A phenylalanine in a surface loop, flanked by helices that carry tyrosines and acidic side chains, marks this site on a probable 2-phosphosulfolactate phosphatase from Bacteroidota. The binder is a nanobody, numbered sequentially along its chain, as is the target. All structures and binding outcomes here come from computation, and none is a measurement.

Target: MKTVEVCLSPKLYSEKLTEGGFITVITDIFRATTSVVAALDYGIKAILPVADLERARGLKRQGYVVAAEREGIKLDFADIGNSATEFFHPELIGKTIAYSTTNGVKAINMSSDAQEVLLGAFMNLSAVAERLSKKEESVVIFCSGWKNKVNLEDTLFAGALATLMTEKYGYTTNCDSAHLAMDLWQIARNDLFSYIEKSSHRHRLAHVISKELVEYTFTLDSSKMVPVFRGGLLVAGD

Starting nanobody: DVQLQESGGGLVQAGGSLRLSCAASGSTSSIKMMGWWRQAPGKEREFVARIYTPDNTNLADSVKGRFTISIDSAENTLALQMNRLKPEDTAVYYCFAITSRLYWGQGTQVTVSS

Predicted starting complex, target first:
Amino acid sequence: MKTVEVCLSPKLYSEKLTEGGFITVITDIFRATTSVVAALDYGIKAILPVADLERARGLKRQGYVVAAEREGIKLDFADIGNSATEFFHPELIGKTIAYSTTNGVKAINMSSDAQEVLLGAFMNLSAVAERLSKKEESVVIFCSGWKNKVNLEDTLFAGALATLMTEKYGYTTNCDSAHLAMDLWQIARNDLFSYIEKSSHRHRLAHVISKELVEYTFTLDSSKMVPVFRGGLLVAGD
Amino acid sequence: DVQLQESGGGLVQAGGSLRLSCAASGSTSSIKMMGWWRQAPGKEREFVARIYTPDNTNLADSVKGRFTISIDSAENTLALQMNRLKPEDTAVYYCFAITSRLYWGQGTQVTVSS
């Protein structure tokens, strides 16, 4: 019987109960995984995640288009910021873009024990679930959080995905974090936009993310794109 | 700023067809994506279709094979051709456009009678 487990924070990932072969789904709703799904959906060829800003500067000098922000502000050397709509330029189609993300690189590095690493956001929720359902492996949902703390938006995605996996695809769970996430999703799903106003990270990003763009972030199933980590890059899955 | 105006909604029998239009005006050269959402009474908003370019489109599974999204870039007019309509397609259909911001139309009612 295939299982779904939720790790609500990076601090809990090493303590996961799932053994054997498994697939990890990384979620970082504000903003890394949402932005990567949007970029690849638009037609970007690949995303090169980079944590270190000096490495990002070096990639810029090598000719990469670089997406980088600090404290929600685009850095002077960067070509674009980190928000999803920053990627919607025709001249970027077919390119590999370096994307500065400390949490994203951290989550990927911690997921080295997974058979496959996928990125999930509300935009590709059903597509992620469908891809997982065709695999033999159990699933670990990795919530990136904020400074190793639990956050609402990642937990809500984890609950939504776990609900689909258990209710539609017959997965089971004995993980209380999965039960908590699924219950949170049930509470929030009928008025998700109102509920997310509680998010501390939503408020930290209020100066760069319009209310309307938050609505876009929480649009379910607007993309069939499932990014996979392969060969050091985030690329379109099949 | 971008303004969006939907048209073409109405009442149709199951199995019938409708064509929705969305005219964009204002700063239309900055539009990077357009699409359609819908909302039935008492239900969550549901993604229907989006378009970046004529060759880069996506439709929700619930409408795939029945609906077609297109855009006349010269007129900045988005269209949704809806064929083989079902009572479940009954909803208010909203046009949306993305620049650095997200813009919504006022919505147009589609009612599919059995």

Initially, the binder's CDR1 reaches target F88 and H89, CDR2 meets D41, Y42 and F88, and CDR3 lies against T85, F88, E212 and Y216. The framework also participates. Mutations are always in the binder, and each design is built on and compared with the incumbent, the best so far.

## Design 1: S30E+S100E

S30 in CDR1 has no persistent contact, and S100 in CDR3 only grazes target T85. The pair is predicted to be beneficial and forms the new incumbent. E30 remains free of the target, while E100 sits near the like-charged target E86, so the contacts do not explain the gain.

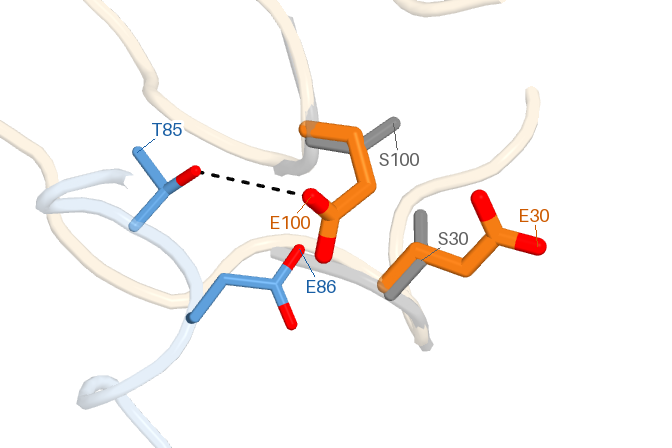
S30E and S100E with target T85 and E86, showing old side chains in gray, new ones in orange and target residues in blue. Only one of the repeated predictions is pictured each time, with dashes for its possible hydrogen bonds; the text follows the consensus of the predictions, so the two can differ.

## Design 2: D55G+L102M

D55 in CDR2 makes no lasting contact, while L102 in CDR3 rests on target E212. Predicted affinity increases, and both mutations are kept. M102 touches E212 and Y216, and although G55 touches nothing, neighboring P54 now meets target Y42 and I93. Glycine may let CDR2 settle, and flexible methionine may fit the helix better.

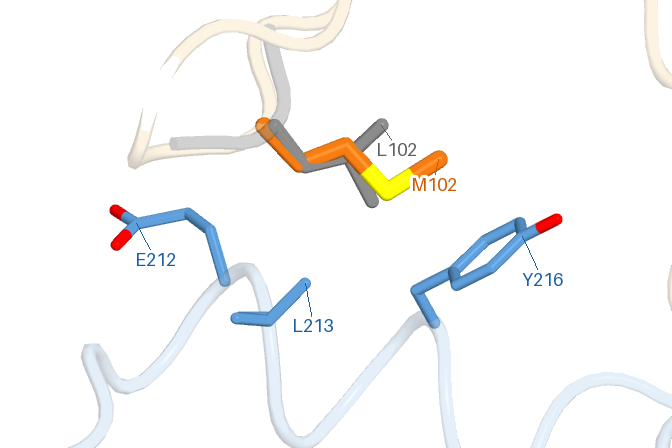
L102M with target E212, L213 and Y216.

## Design 3: Y52A+R101F

Y52 in CDR2 hydrogen-bonds to target D41 and lies against D41, Y42 and F88. R101 in CDR3 forms a salt bridge with target E212. The pair is predicted to be strongly deleterious. No reliable pose emerges, plausibly because an aromatic anchor and a charge pair vanish together.

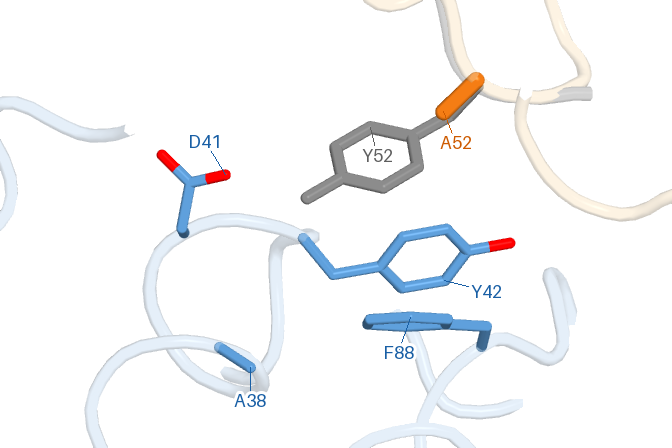
Y52A with target A38, D41, Y42 and F88.

## Design 4: R50P+Y52P

R50 in CDR2 pairs with target D41, which also accepts Y52's hydrogen bond. The design is far inferior by the score, and its placement is uncertain. Proline can supply neither interaction and may also distort the strand.

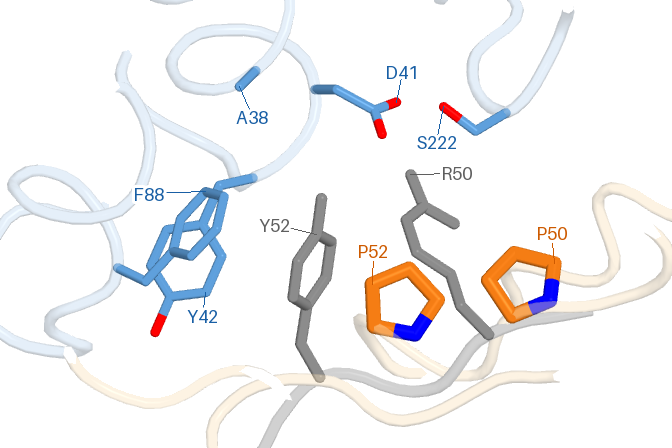
R50P and Y52P with target A38, D41, Y42, F88 and S222.

## Design 5: R50M+P54D

Besides R50's bridge to target D41, this changes P54, which nestles against Y42, P90 and I93. Predicted affinity decreases sharply, with no dependable pose. Methionine lacks arginine's charge, and aspartate probably suits that greasy patch poorly.

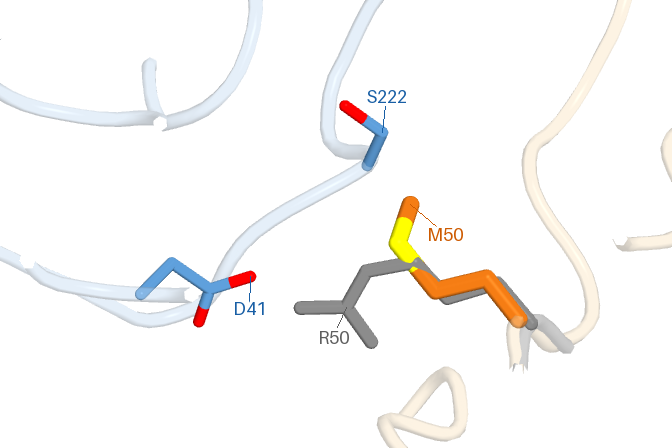
R50M with target D41 and S222.

## Design 6: R50E+N58H

R50 pairs with target D41, and N58, also in CDR2, hydrogen-bonds to the backbone of target S222. The modelled interaction gets much weaker, and the binder is not placed convincingly. Glutamate would repel D41, though histidine's share is unknown.

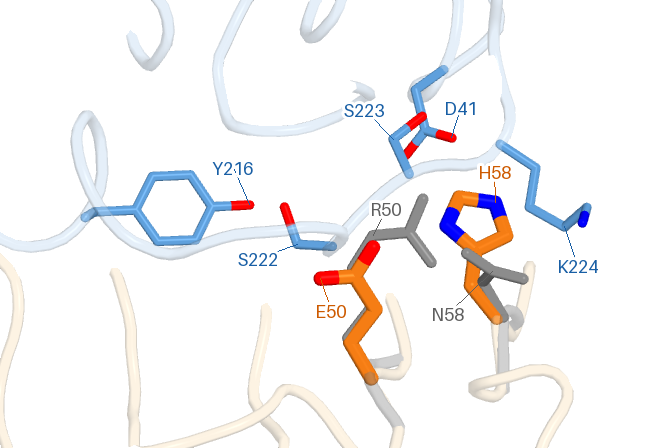
R50E and N58H, overlaid on the incumbent's pose, with target D41, Y216, S222, S223 and K224.

## Design 7: R50Y+Y52F

The two polar partners of target D41 become tyrosine and phenylalanine. This is predicted to be very harmful, leaving no trustworthy pose. Aromatic bulk apparently cannot replace the charge and hydroxyl that met the carboxylate.

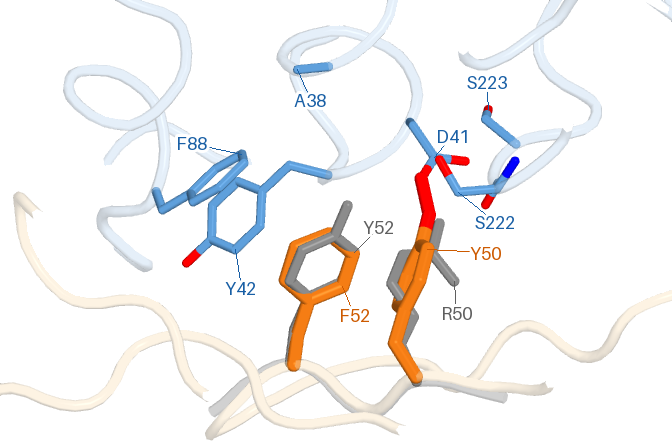
R50Y and Y52F with target A38, D41, Y42, F88, S222 and S223.

## Design 8: K32L+M102I

K32 in CDR1 hydrogen-bonds to the backbone of target T85 and leans on F88, while M102 covers E212 and Y216. Predicted affinity decreases greatly, and the pose is unresolved. Leucine cannot donate that bond, and branched isoleucine may fit less easily than methionine.

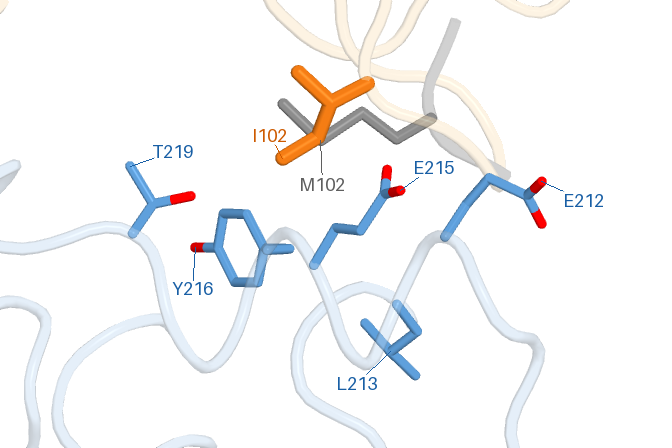
M102I with target E212, L213, E215, Y216 and T219.

## Design 9: G55D+M102F

G55, which has no stable contact, returns to aspartate, and M102, against target E212 and Y216, becomes aromatic. By the score, the result is far inferior. D55 touches nothing and F102 keeps both partners, but binder M33 loses target Y216, and P54 loses Y42 and I93. This mirrors design 2, suggesting that glycine helps seat P54, although the larger ring could also shift the binder.

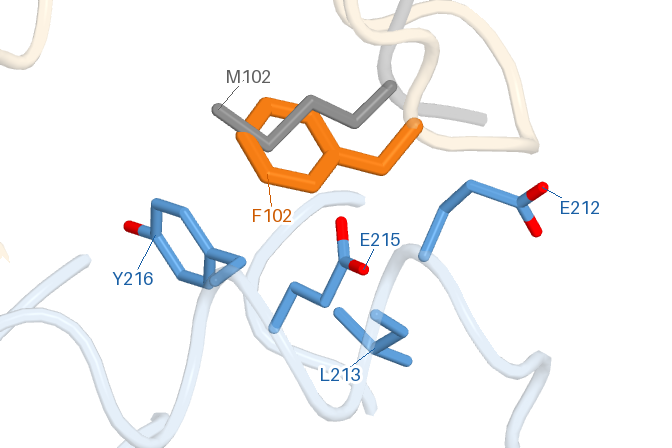
M102F with target E212, L213, E215 and Y216.

## Design 10: Y52A+I98T

Y52 spans target D41, Y42 and F88, and I98 in CDR3 touches Y216. The modelled interaction gets far weaker, without a credible pose. Both mutations remove nonpolar surface, probably uncovering aromatic rings on the target.

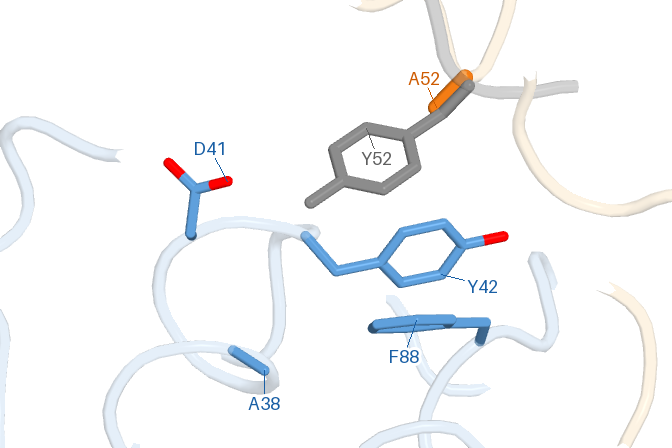
Y52A with target A38, D41, Y42 and F88.

## Design 11: E100M+R101Y

E100 only brushes target T85, S210 and L213, while R101 bridges to E212. The combination is predicted to be highly deleterious and gives no settled pose. As in design 3, an aromatic replaces R101, hinting that its charge matters beside this acidic helix.

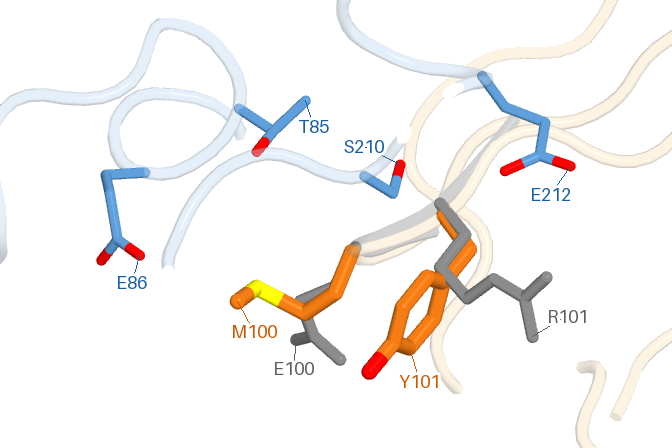
E100M and R101Y with target T85, E86, S210 and E212.

## Design 12: K32L+I98F

K32 engages target F88 and the T85 backbone, and I98 contacts Y216. Predicted affinity decreases steeply. L32 touches T85 and F88 without the hydrogen bond, F98 touches T85 and Y216, and M102 trades target Y216 for E215. The ring may be crowding methionine aside.

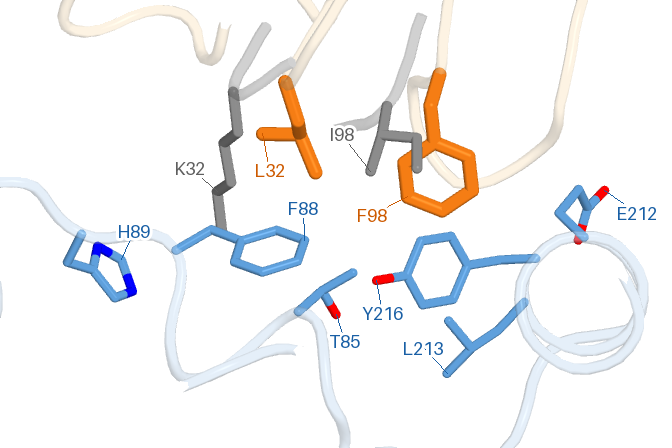
K32L and I98F with target T85, F88, H89, E212, L213 and Y216.

## Design 13: K32N+P54L

K32 reaches target T85 and F88, and P54 sits against Y42, P90 and I93. The pair is predicted to be severely harmful, and no clear pose results. Asparagine may be too short to stand in for lysine, while leucine gives up proline's compact rigidity.

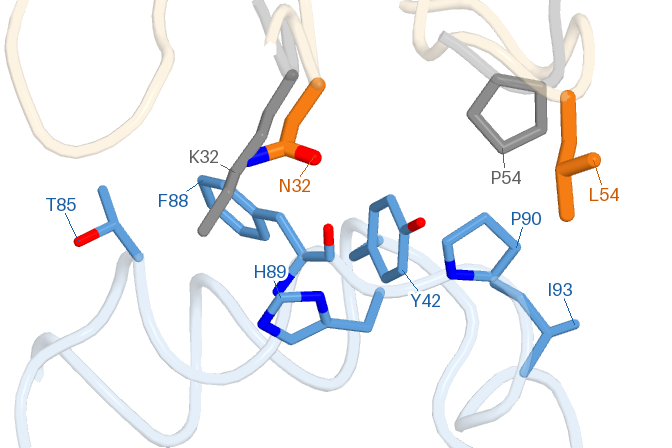
K32N and P54L with target Y42, T85, F88, H89, P90 and I93.

## Design 14: M33L+Y52A

M33 in CDR1 rests on target Y216, and Y52 on D41, Y42 and F88. The modelled interaction gets much weaker. L33 touches F88 instead, A52 retains only Y42, P54 loses Y42, and E100 approaches the like-charged target E86. Alanine seems too small to hold this region together.

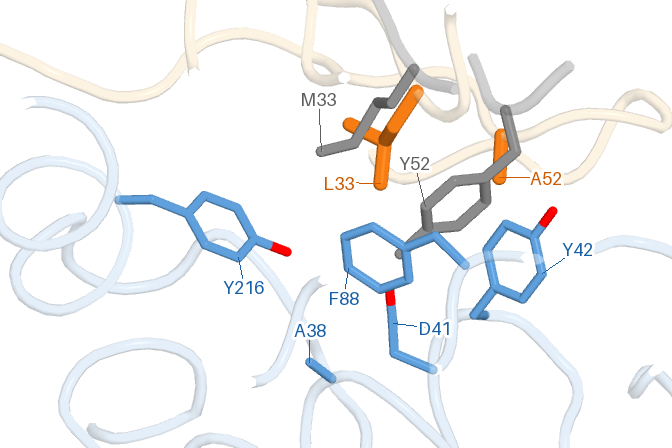
M33L and Y52A with target A38, D41, Y42, F88 and Y216.

## Design 15: Y52L+P54G

Y52 and P54 share target Y42, with the former also reaching D41 and F88 and the latter P90 and I93. The design is far inferior by the score. L52 keeps only Y42, and G54 has no lasting contact. Binder M33 leaves Y216 and joins I98 on F88, a rearrangement that apparently cannot compensate.

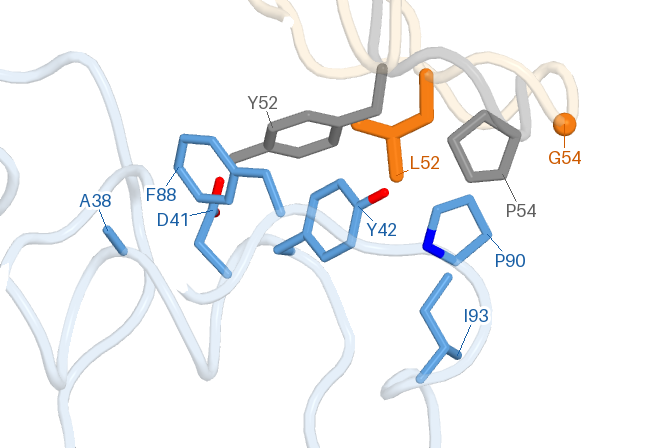
Y52L and P54G with target A38, D41, Y42, F88, P90 and I93.

## Design 16: T28V+N58G

T28 in CDR1 has no regular contact, and N58 hydrogen-bonds to the backbone of target S222. Predicted affinity increases greatly, and this becomes the incumbent. Neither V28 nor G58 touches the target consistently, so contacts offer no explanation. Glycine might relieve crowding, but the two mutations cannot be credited separately.

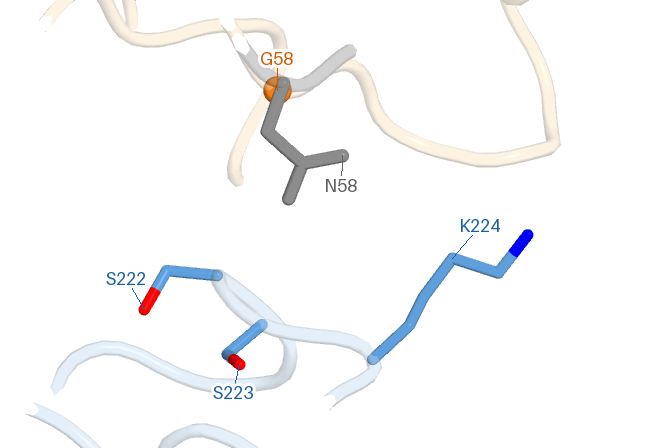
N58G with target S222, S223 and K224.

## Design 17: K32L+Y52F

K32 and Y52 both lie against target F88, and hydrogen-bond to the T85 backbone and D41, respectively. The pair is predicted to be deleterious and is dropped. L32 keeps F88, and F52 keeps Y42 and F88, but both bonds disappear. Binder N56 gains a bond to the D41 backbone, while P54 loses Y42. Packing alone seems insufficient.

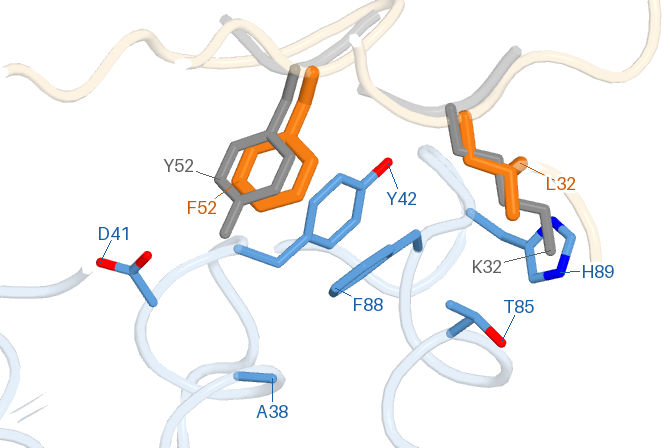
K32L and Y52F with target A38, D41, Y42, T85, F88 and H89.

## What the target wants

Design 16 is the best overall, with a confidently modelled interface and far higher predicted affinity than the start. It carries T28V+S30E+D55G+N58G+S100E+L102M.

Final nanobody: DVQLQESGGGLVQAGGSLRLSCAASGSVSEIKMMGWWRQAPGKEREFVARIYTPGNTGLADSVKGRFTISIDSAENTLALQMNRLKPEDTAVYYCFAITERMYWGQGTQVTVSS

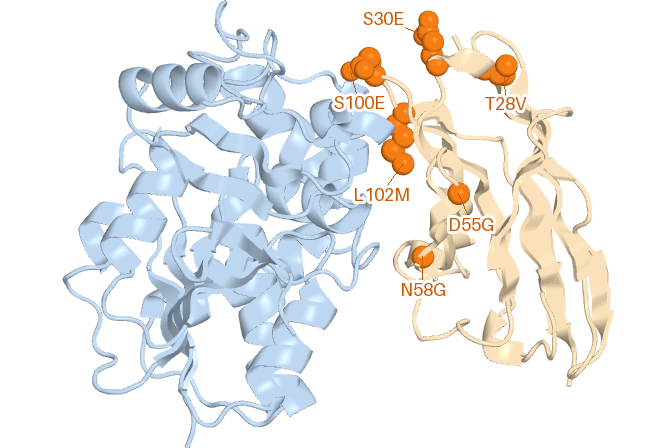
The whole final complex, with the target pale blue, the binder pale orange and side chains that differ from the start as orange spheres.

The predictions favor a CDR2 that meets target D41 with both a positive charge, R50, and an aromatic hydrogen-bond donor, Y52, while compact P54 covers Y42, P90 and I93. They favor a long donor, K32, across F88 to the T85 backbone. Around target Y216, they prefer the aliphatic M33, I98 and M102, with positive R101 beside E212. The framework contacts, never varied, include binder W37 on target T219, F47 on D221 and S222, and salt bridges from E44 to R189 and D61 to K224.

The best design also has glycines at 55 and 58, so the side-chain hydrogen bond at 58 appears dispensable. The predictions argue against stripping D41 of its partners, replacing K32, P54 or R101, or putting phenylalanine at 98 or 102. Since every design changes two positions, each single-residue preference remains an inference.